# Nanobody variants against a MaoC-like domain-containing protein

The target was a MaoC-like domain-containing protein from Alphaproteobacteria: MKKMIYYEDLSVGQKIEIGPISISEKEIIEFAKKFDPQPFHIDKEKAKDSLFGGLCASGWHTCSLYMRMLYDGLLIDLASLGSPGMNQIRWLKPLFPNETIKGELEIISKTPSKSKPNIGSMIIDSKVFNSNNELIMTLQSISIVRRKN

The starting nanobody, numbered sequentially along its chain, was: QVQLVETGGGLVQPGGSLRLSCAASGFFFQFRYMGWARQVPGKGLEWVSYISTSGTPYYQSSVKGRFTISRDNAKSTVYLQMNSLKPEDTAVYYCARFLVILGPEGDKPIFTYWGQGTQVTVSS

Structure prediction before any mutation:
Amino acid sequence: MKKMIYYEDLSVGQKIEIGPISISEKEIIEFAKKFDPQPFHIDKEKAKDSLFGGLCASGWHTCSLYMRMLYDGLLIDLASLGSPGMNQIRWLKPLFPNETIKGELEIISKTPSKSKPNIGSMIIDSKVFNSNNELIMTLQSISIVRRKN
Amino acid sequence: QVQLVETGGGLVQPGGSLRLSCAASGFFFQFRYMGWARQVPGKGLEWVSYISTSGTPYYQSSVKGRFTISRDNAKSTVYLQMNSLKPEDTAVYYCARFLVILGPEGDKPIFTYWGQGTQVTVSS
């Protein structure tokens, strides 16, 4: 027995909590070695002298953690058809080893498709917070969602 | 494959107690609000109680003070302790995975997946 969430089930101004998820130093270094090997993401000593003041996750690693929280918290139940992209991403504070993050989604706008009557789009603002409730990242995304009718 | 398996239903006299258990699998249980819905004879399916990822419980007014929800994230299990049972509590009880939508008009719990259910009958 399953109930899928469709375009009509979400309204402008509604919010959804996602996460929490944690990150280790080992995970930070492993991701960075593969995808973003800047010294301040892999070398603790060089990171001390960086603008960040210590070893921290790549901003793209924080995005991947956000994507995991989004999937587990919403997309698994949503009649999603994917996303054509992001309008904005802002990295506001570093994510440090052994921190926990969480997110809050907000439905900003909804637009039905004129050409495909069973589809609509949503603009979703997302805020990502660390364990001190400091805002570390914001995103604005476009979500394509199936309509019931 | 998502599975929610309820146990602990049965026949009990008014004023009695039952403890329902739900074993969950096929998703990351710790990331989801979980809870219970019921279908009283002649009525639709309605939420009874749900619990946040951190263990904060929520109750319908008709069961508050009599029912206690809890969860064990390590065992992927949610429980409902039902005390002071009344004939009007007779229903099929479903373990459910919840999506809780926050809004200016209050929180909106939506159960998006539920099990086969367990019968609870409160009768002399």
């Amino acid at each position: 027995m399953k109930k899928m969430i469709y375009y009509e089930d979400l309204s402008v101004g509604q919010k959804i909590e996602i996460g929490p998820i944690s990150i280790s130093e080992k995970e930070i270094i492993e991701f960075a070695k593969k995808f973003d090997p800047q010294p301040f993401h892999i070398d603790k000593e060089k990171a001390k002298d960086s603008l960040f003041g210590g070893l921290c996750a790549s901003g793209w690693h924080t995005c991947s953690l956000y994507m995991r929280m989004l999937y587990d918290g919403l997309l698994i139940d949503l009649a999603s058809l994917g996303s054509p992209g992001m309008n904005q991403i802002r990295w506001l504070k570093p994510l440090f080893p052994n921190e926990t993050i969480k997110g809050e989604l907000e439905i900003i706008s909804k637009t039905p498709s004129k050409s495909k009557p069973n589809i609509g789009s949503m603009i979703i603002d997302s805020k990502v917070f660390n364990s001190n409730n400091e805002l570390i990242m914001t995103l604005q995304s476009i979500s394509i969602v199936r309509r019931k009718n | 494959q998502v599975q929610l398996v309820e146990t602990g239903g049965g026949l009990v006299q008014p004023g009695g107690s039952l403890r329902l258990s739900c074993a969950a699998s096929g998703f990351f249980f710790q990331f989801r609000y979980m809870g219970w819905a019921r279908q009283v004879p002649g009525k639709g399916l309605e939420w009874v109680s749900y619990i946040s990822t951190s263990g904060t419980p929520y109750y319908q007014s008709s069961v508050k003070g009599r029912f206690t929800i809890s969860r064990d994230n390590a065992k992927s299990t949610v429980y409902l302790q039902m005390n002071s049972l009344k004939p009007e509590d007779t229903a099929v009880y479903y373990c459910a995975r919840f999506l809780v939508i926050l809004g200016p008009e209050g929180d909106k719990p939506i159960f998006t997946y539920w099990g086969q259910g367990t019968q609870v009958t409160v009768s002399s």

All structures, and all judgments of whether binding rose, fell or held, were computed rather than measured.

Mutant 1. L102H replaced a CDR3 leucine that lay against target K15 and E17 and shared a backbone hydrogen bond with K15. Predicted affinity was far higher than that of the starting design, and the mutant became the incumbent, the basis for further substitutions. Histidine kept these contacts and added a hydrogen bond to E17, so a polar side chain probably suited this charged patch better. Elsewhere, binder F28 gained contact with target D72, and binder I101 with target I16.

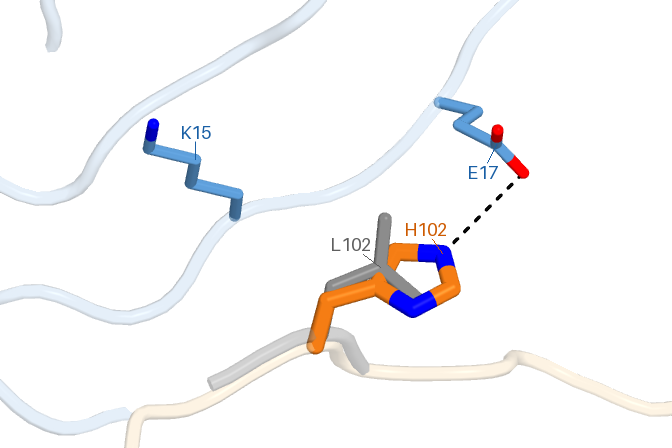
L102H beside target K15 and E17, with the old side chain gray, the new one orange and target residues blue. Throughout, dashed lines are the polar contacts of just the one model drawn; a bond that most other predictions lack is treated as absent in the text.

Mutant 2. I101L altered the neighboring CDR3 residue, which touched target Q14 and I16. The substitution was predicted to leave the nanobody better able to bind, and it was carried forward. Leucine also reached target L10, suggesting that its different branching fitted the hydrophobic patch more fully. The gain came even though this model lacked the hydrogen bond from binder H102 to target E17.

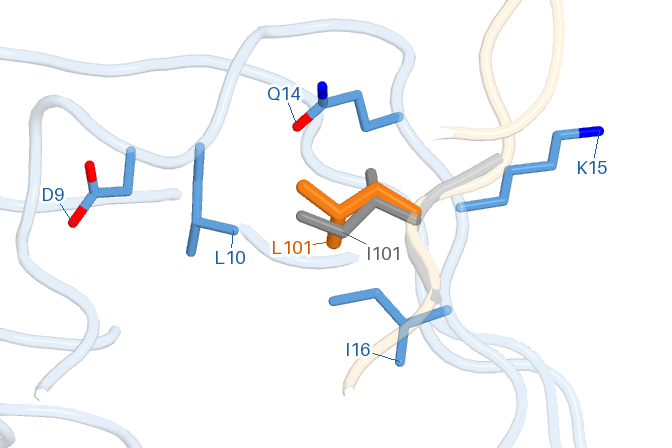
I101L with target D9, L10, Q14, K15 and I16.

Mutant 3. T112P replaced a CDR3 threonine that rested on target I5 and D77, hydrogen-bonded to D77 and paired with the backbone of K3. The predicted outcome was essentially no change in affinity, and the incumbent stayed. Proline kept the packing and backbone bond, so the lost hydrogen bond to D77 appeared dispensable. Binder R97 met target I76 and neared the like-charged K2, while binder L99 and I110 lost contact with target L74 and K3, respectively.

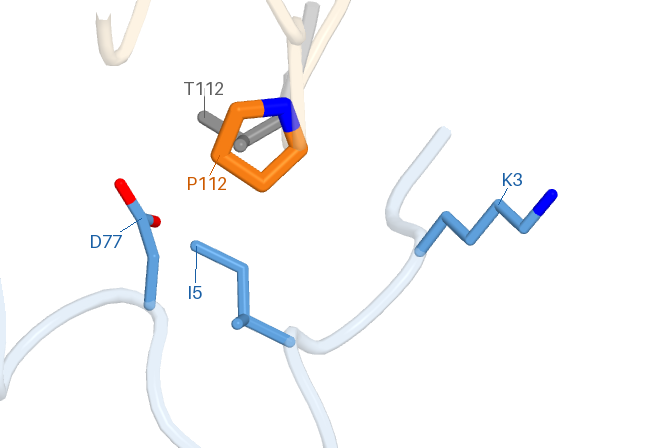
T112P with target K3, I5 and D77.

Mutant 4. F28A removed a CDR1 aromatic ring that lay against target R68 and D72. Introduced into the incumbent, it tightened predicted binding and was retained. Alanine touched only D72, and binder L99 regained a contact with target I16. A large nonpolar ring may have been a poor partner for two charged side chains.

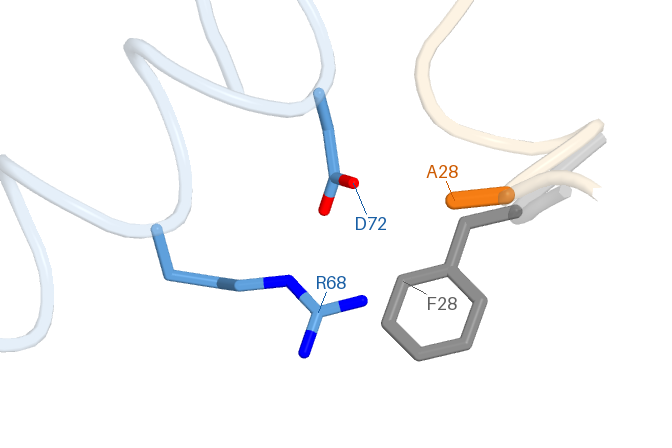
F28A with target R68 and D72.

Mutant 5. F31A shortened another CDR1 phenylalanine, which contacted target G19, P20 and D72. Computed affinity went up, and this mutant became the incumbent. Alanine only grazed those residues, so added contact could not explain the gain. The ring had possibly crowded the space between the target's loop and helix.

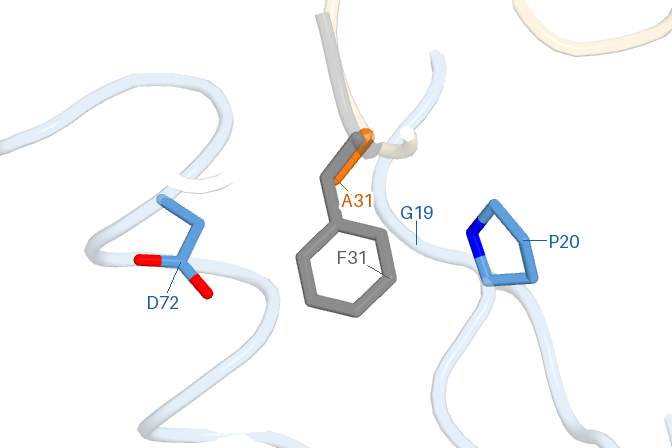
F31A with target G19, P20 and D72.

Mutant 6. A31W exchanged that alanine, scarcely in contact with target G19, P20 and D72, for tryptophan. The prediction was that binding would be severely compromised, and alanine was kept. Tryptophan pressed against all three residues and target I21, and hydrogen-bonded to the backbone of P20. Since both aromatic residues fared worse than alanine, bulk here probably cost more than its contacts repaid.

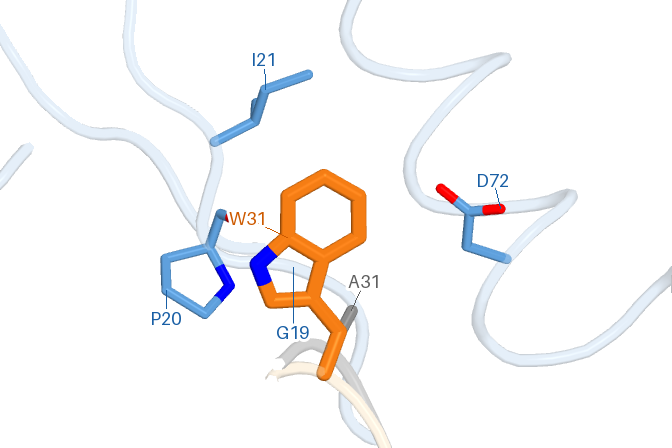
A31W with target G19, P20, I21 and D72.

Mutant 7. F111D replaced a CDR3 phenylalanine that only brushed target K3. Predicted affinity was similar to that of the incumbent, which was retained. Aspartate formed a salt bridge with K3, but such pairs often yield little at a protein surface, where water competes for both charges.

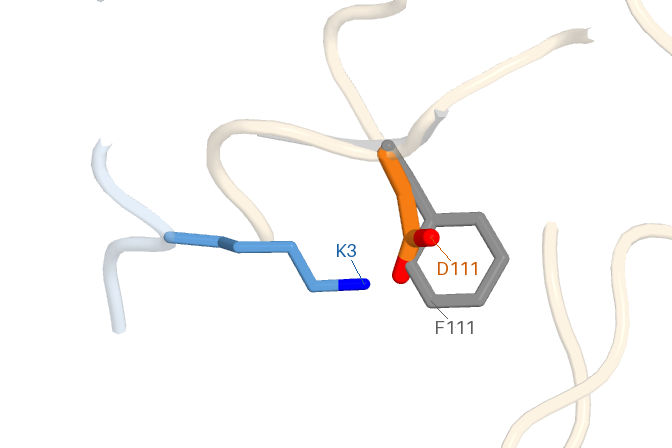
F111D with target K3.

Mutant 8. Y113W enlarged a CDR3 aromatic residue that lay on target M1 and K2. The variant was expected to be about as able to bind as the incumbent and was not adopted. Tryptophan kept only the contact with K2, suggesting that packing on M1 from this position mattered little.

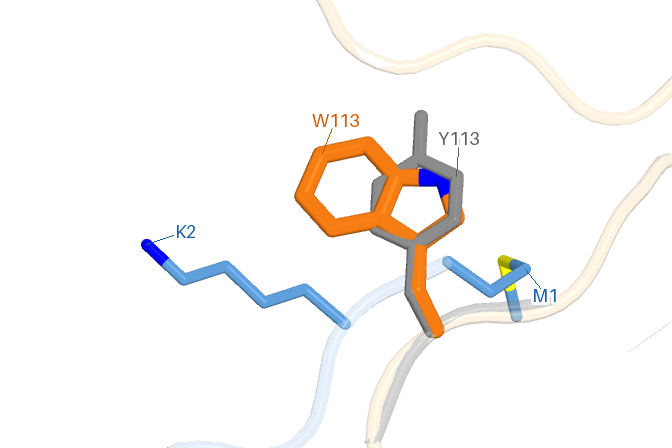
Y113W with target M1 and K2.

Mutant 9. T112P was tried again, now with both CDR1 alanines present; the threonine still engaged target K3, I5 and D77. The prediction was again no appreciable change in affinity, and threonine stayed. Proline preserved the backbone bond and packing but gave up the hydrogen bond to D77, and binder I110 again lost target K3. Neither lost interaction seemed essential.

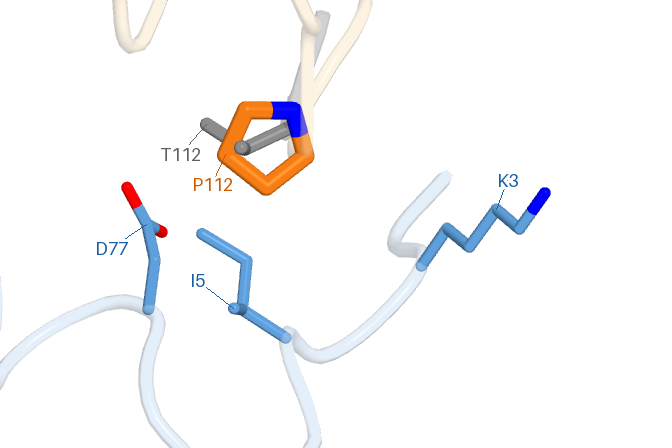
T112P beside target K3, I5 and D77.

Mutant 10. Y113N put a small polar residue in place of the tyrosine resting on target M1 and K2. Built into the incumbent, it roughly preserved modelled binding and was not carried forward. Asparagine made only glancing contact with target M1, K2 and D77. Together with Y113W, this implied that the side chain contributed little.

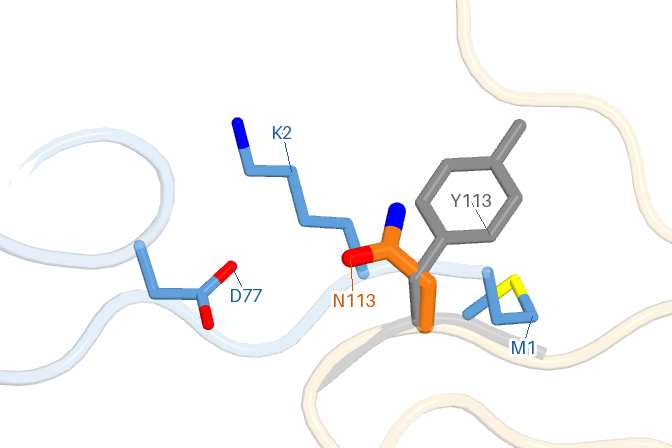
Y113N with target M1, K2 and D77.

Mutant 11. L101Q replaced the CDR3 leucine seated against target L10, Q14 and I16. Computed affinity went down, and leucine was kept. Glutamine held those contacts and hydrogen-bonded to the backbone of target D9 and S11. The backbone of binder G103 gained a bond to target Q14, while binder H102 lost its packing on target K15. The new bonds probably failed to offset the cost of burying an amide against hydrophobic side chains.

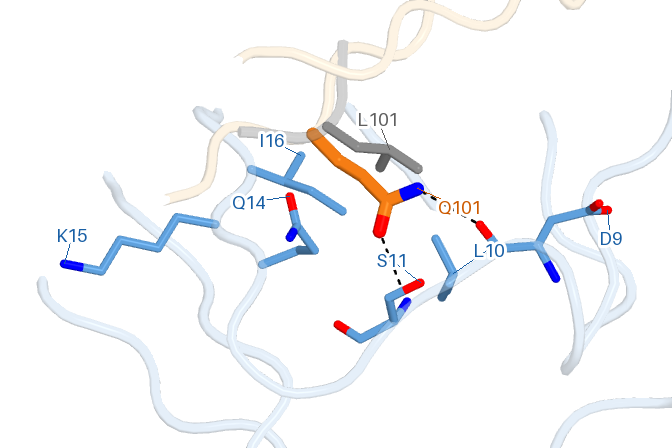
L101Q with target D9, L10, S11, Q14, K15 and I16.

Mutant 12. I110L changed the branching of a CDR3 residue that touched target K3 and I5. The prediction was that binding would be largely unaffected, and the incumbent stood. Leucine lost K3 and only skimmed I5, so close packing from this position was apparently optional.

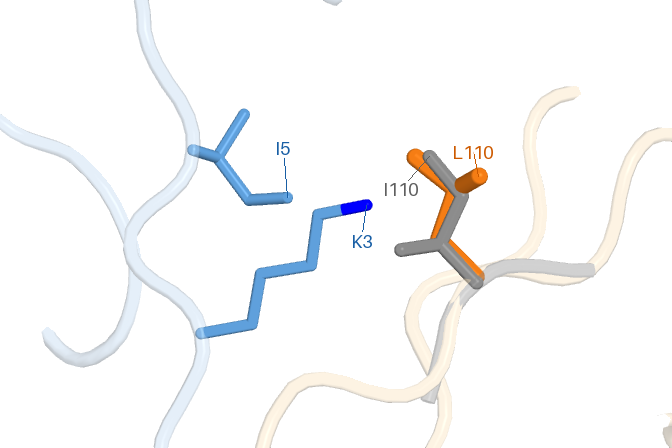
I110L with target K3 and I5.

Mutant 13. R97D reversed the charge of a CDR3 arginine that leaned on target I76 and formed a salt bridge with D77. Predicted affinity was far lower than the incumbent's, and arginine stayed. Aspartate lost both interactions and placed a negative charge near D77, most likely turning attraction into repulsion. Binder R32 also traded its packing on target G73 for a hydrogen bond to that residue's backbone.

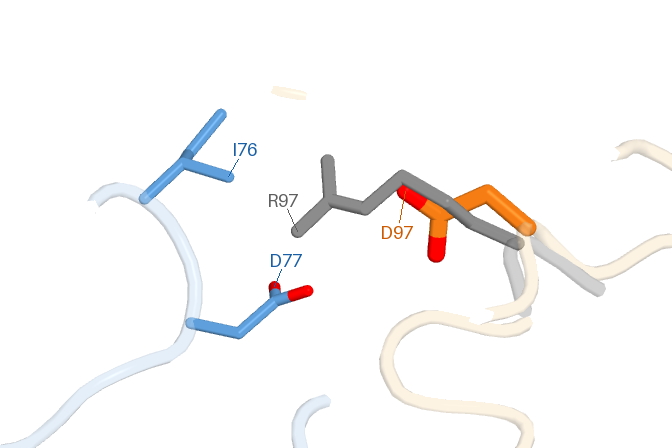
R97D with target I76 and D77.

Mutant 14. T112Y put an aromatic ring in place of the CDR3 threonine that contacted target K3, I5 and D77. The variant was predicted to be less able to bind and was set aside. Tyrosine kept the backbone bond and lay along target K3, M4 and I5, but lost D77 entirely. Binder I110 parted from target K3 and I5, and framework W114 from target K2. Because proline had been tolerated, the likely cause was bulk that disturbed the local packing, rather than the missing hydrogen bond.

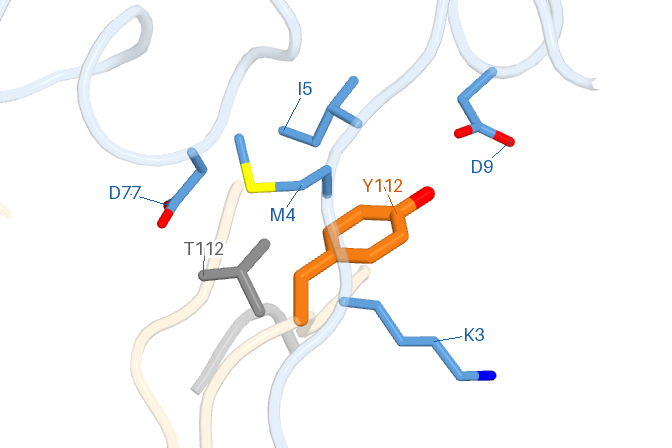
T112Y with target K3, M4, I5, D9 and D77.

Mutant 15. H102K replaced the CDR3 histidine, which in the incumbent touched target K15 and E17, paired with the K15 backbone and again hydrogen-bonded to E17. The predicted outcome was little change in affinity, and histidine remained. Lysine kept the packing and backbone bond and formed a salt bridge with E17. Either kind of polar partner seemed to satisfy the glutamate, as the original leucine could not.

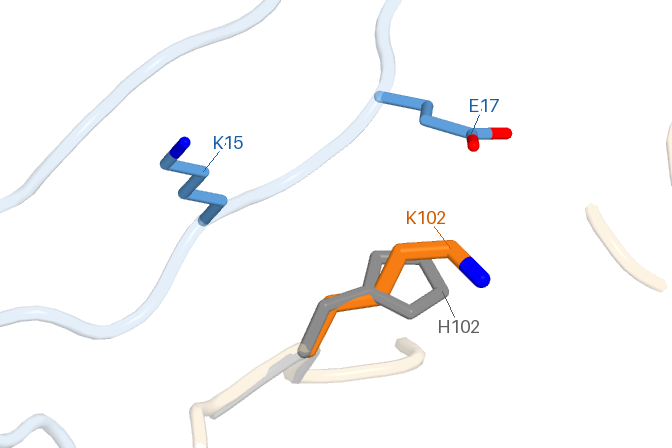
H102K with target K15 and E17.

Mutant 16. Q30V replaced a CDR1 glutamine that hardly reached target P20. Placed in the incumbent, it left predicted binding about the same and was not adopted. Valine merely grazed target G19 and P20, consistent with a position at the margin of the interface.

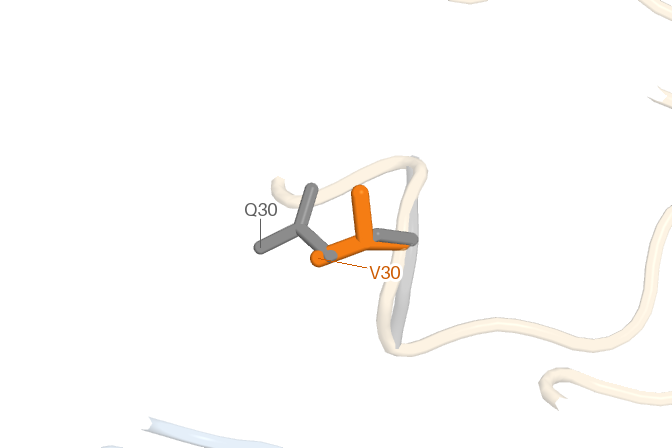
Q30V, with no target residue close enough to be drawn.

The best design overall was mutant 5, which carried F28A/F31A/I101L/H102 in place of the starting residues, that is, F28A/F31A/I101L/L102H. It was predicted to bind far better than the start, and its interface was modelled with confidence.

Its sequence was: QVQLVETGGGLVQPGGSLRLSCAASGFAFQARYMGWARQVPGKGLEWVSYISTSGTPYYQSSVKGRFTISRDNAKSTVYLQMNSLKPEDTAVYYCARFLVLHGPEGDKPIFTYWGQGTQVTVSS

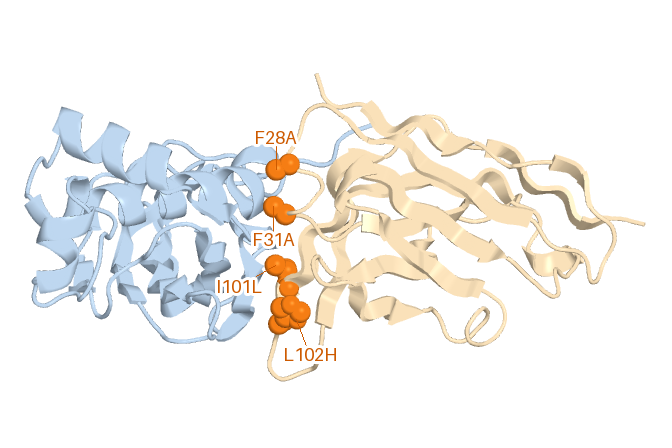
The final complex, with the target pale blue, the binder pale orange and the side chains of F28A/F31A/I101L/L102H as orange spheres.

The predictions favored a binder whose CDR3 matched the target's local chemistry: arginine at 97 opposite target D77, leucine at 101 against target L10 and I16, and histidine or lysine at 102 beside target E17. They also favored compact residues, with alanine at CDR1 positions 28 and 31 and threonine or proline at 112. In the final model, binder R32 bridged to target D77, Y33 bonded to target E17, L99 lay on target I5, I16 and L74, and W114 paired with the backbone of target M1, although these four positions were never varied.

Binder positions 30, 110, 111 and 113 tolerated the substitutions tried. The predictions disfavored negative charge at 97, a polar amide at 101, leucine at 102 and aromatic bulk at 28, 31 or 112, even where such residues added contacts.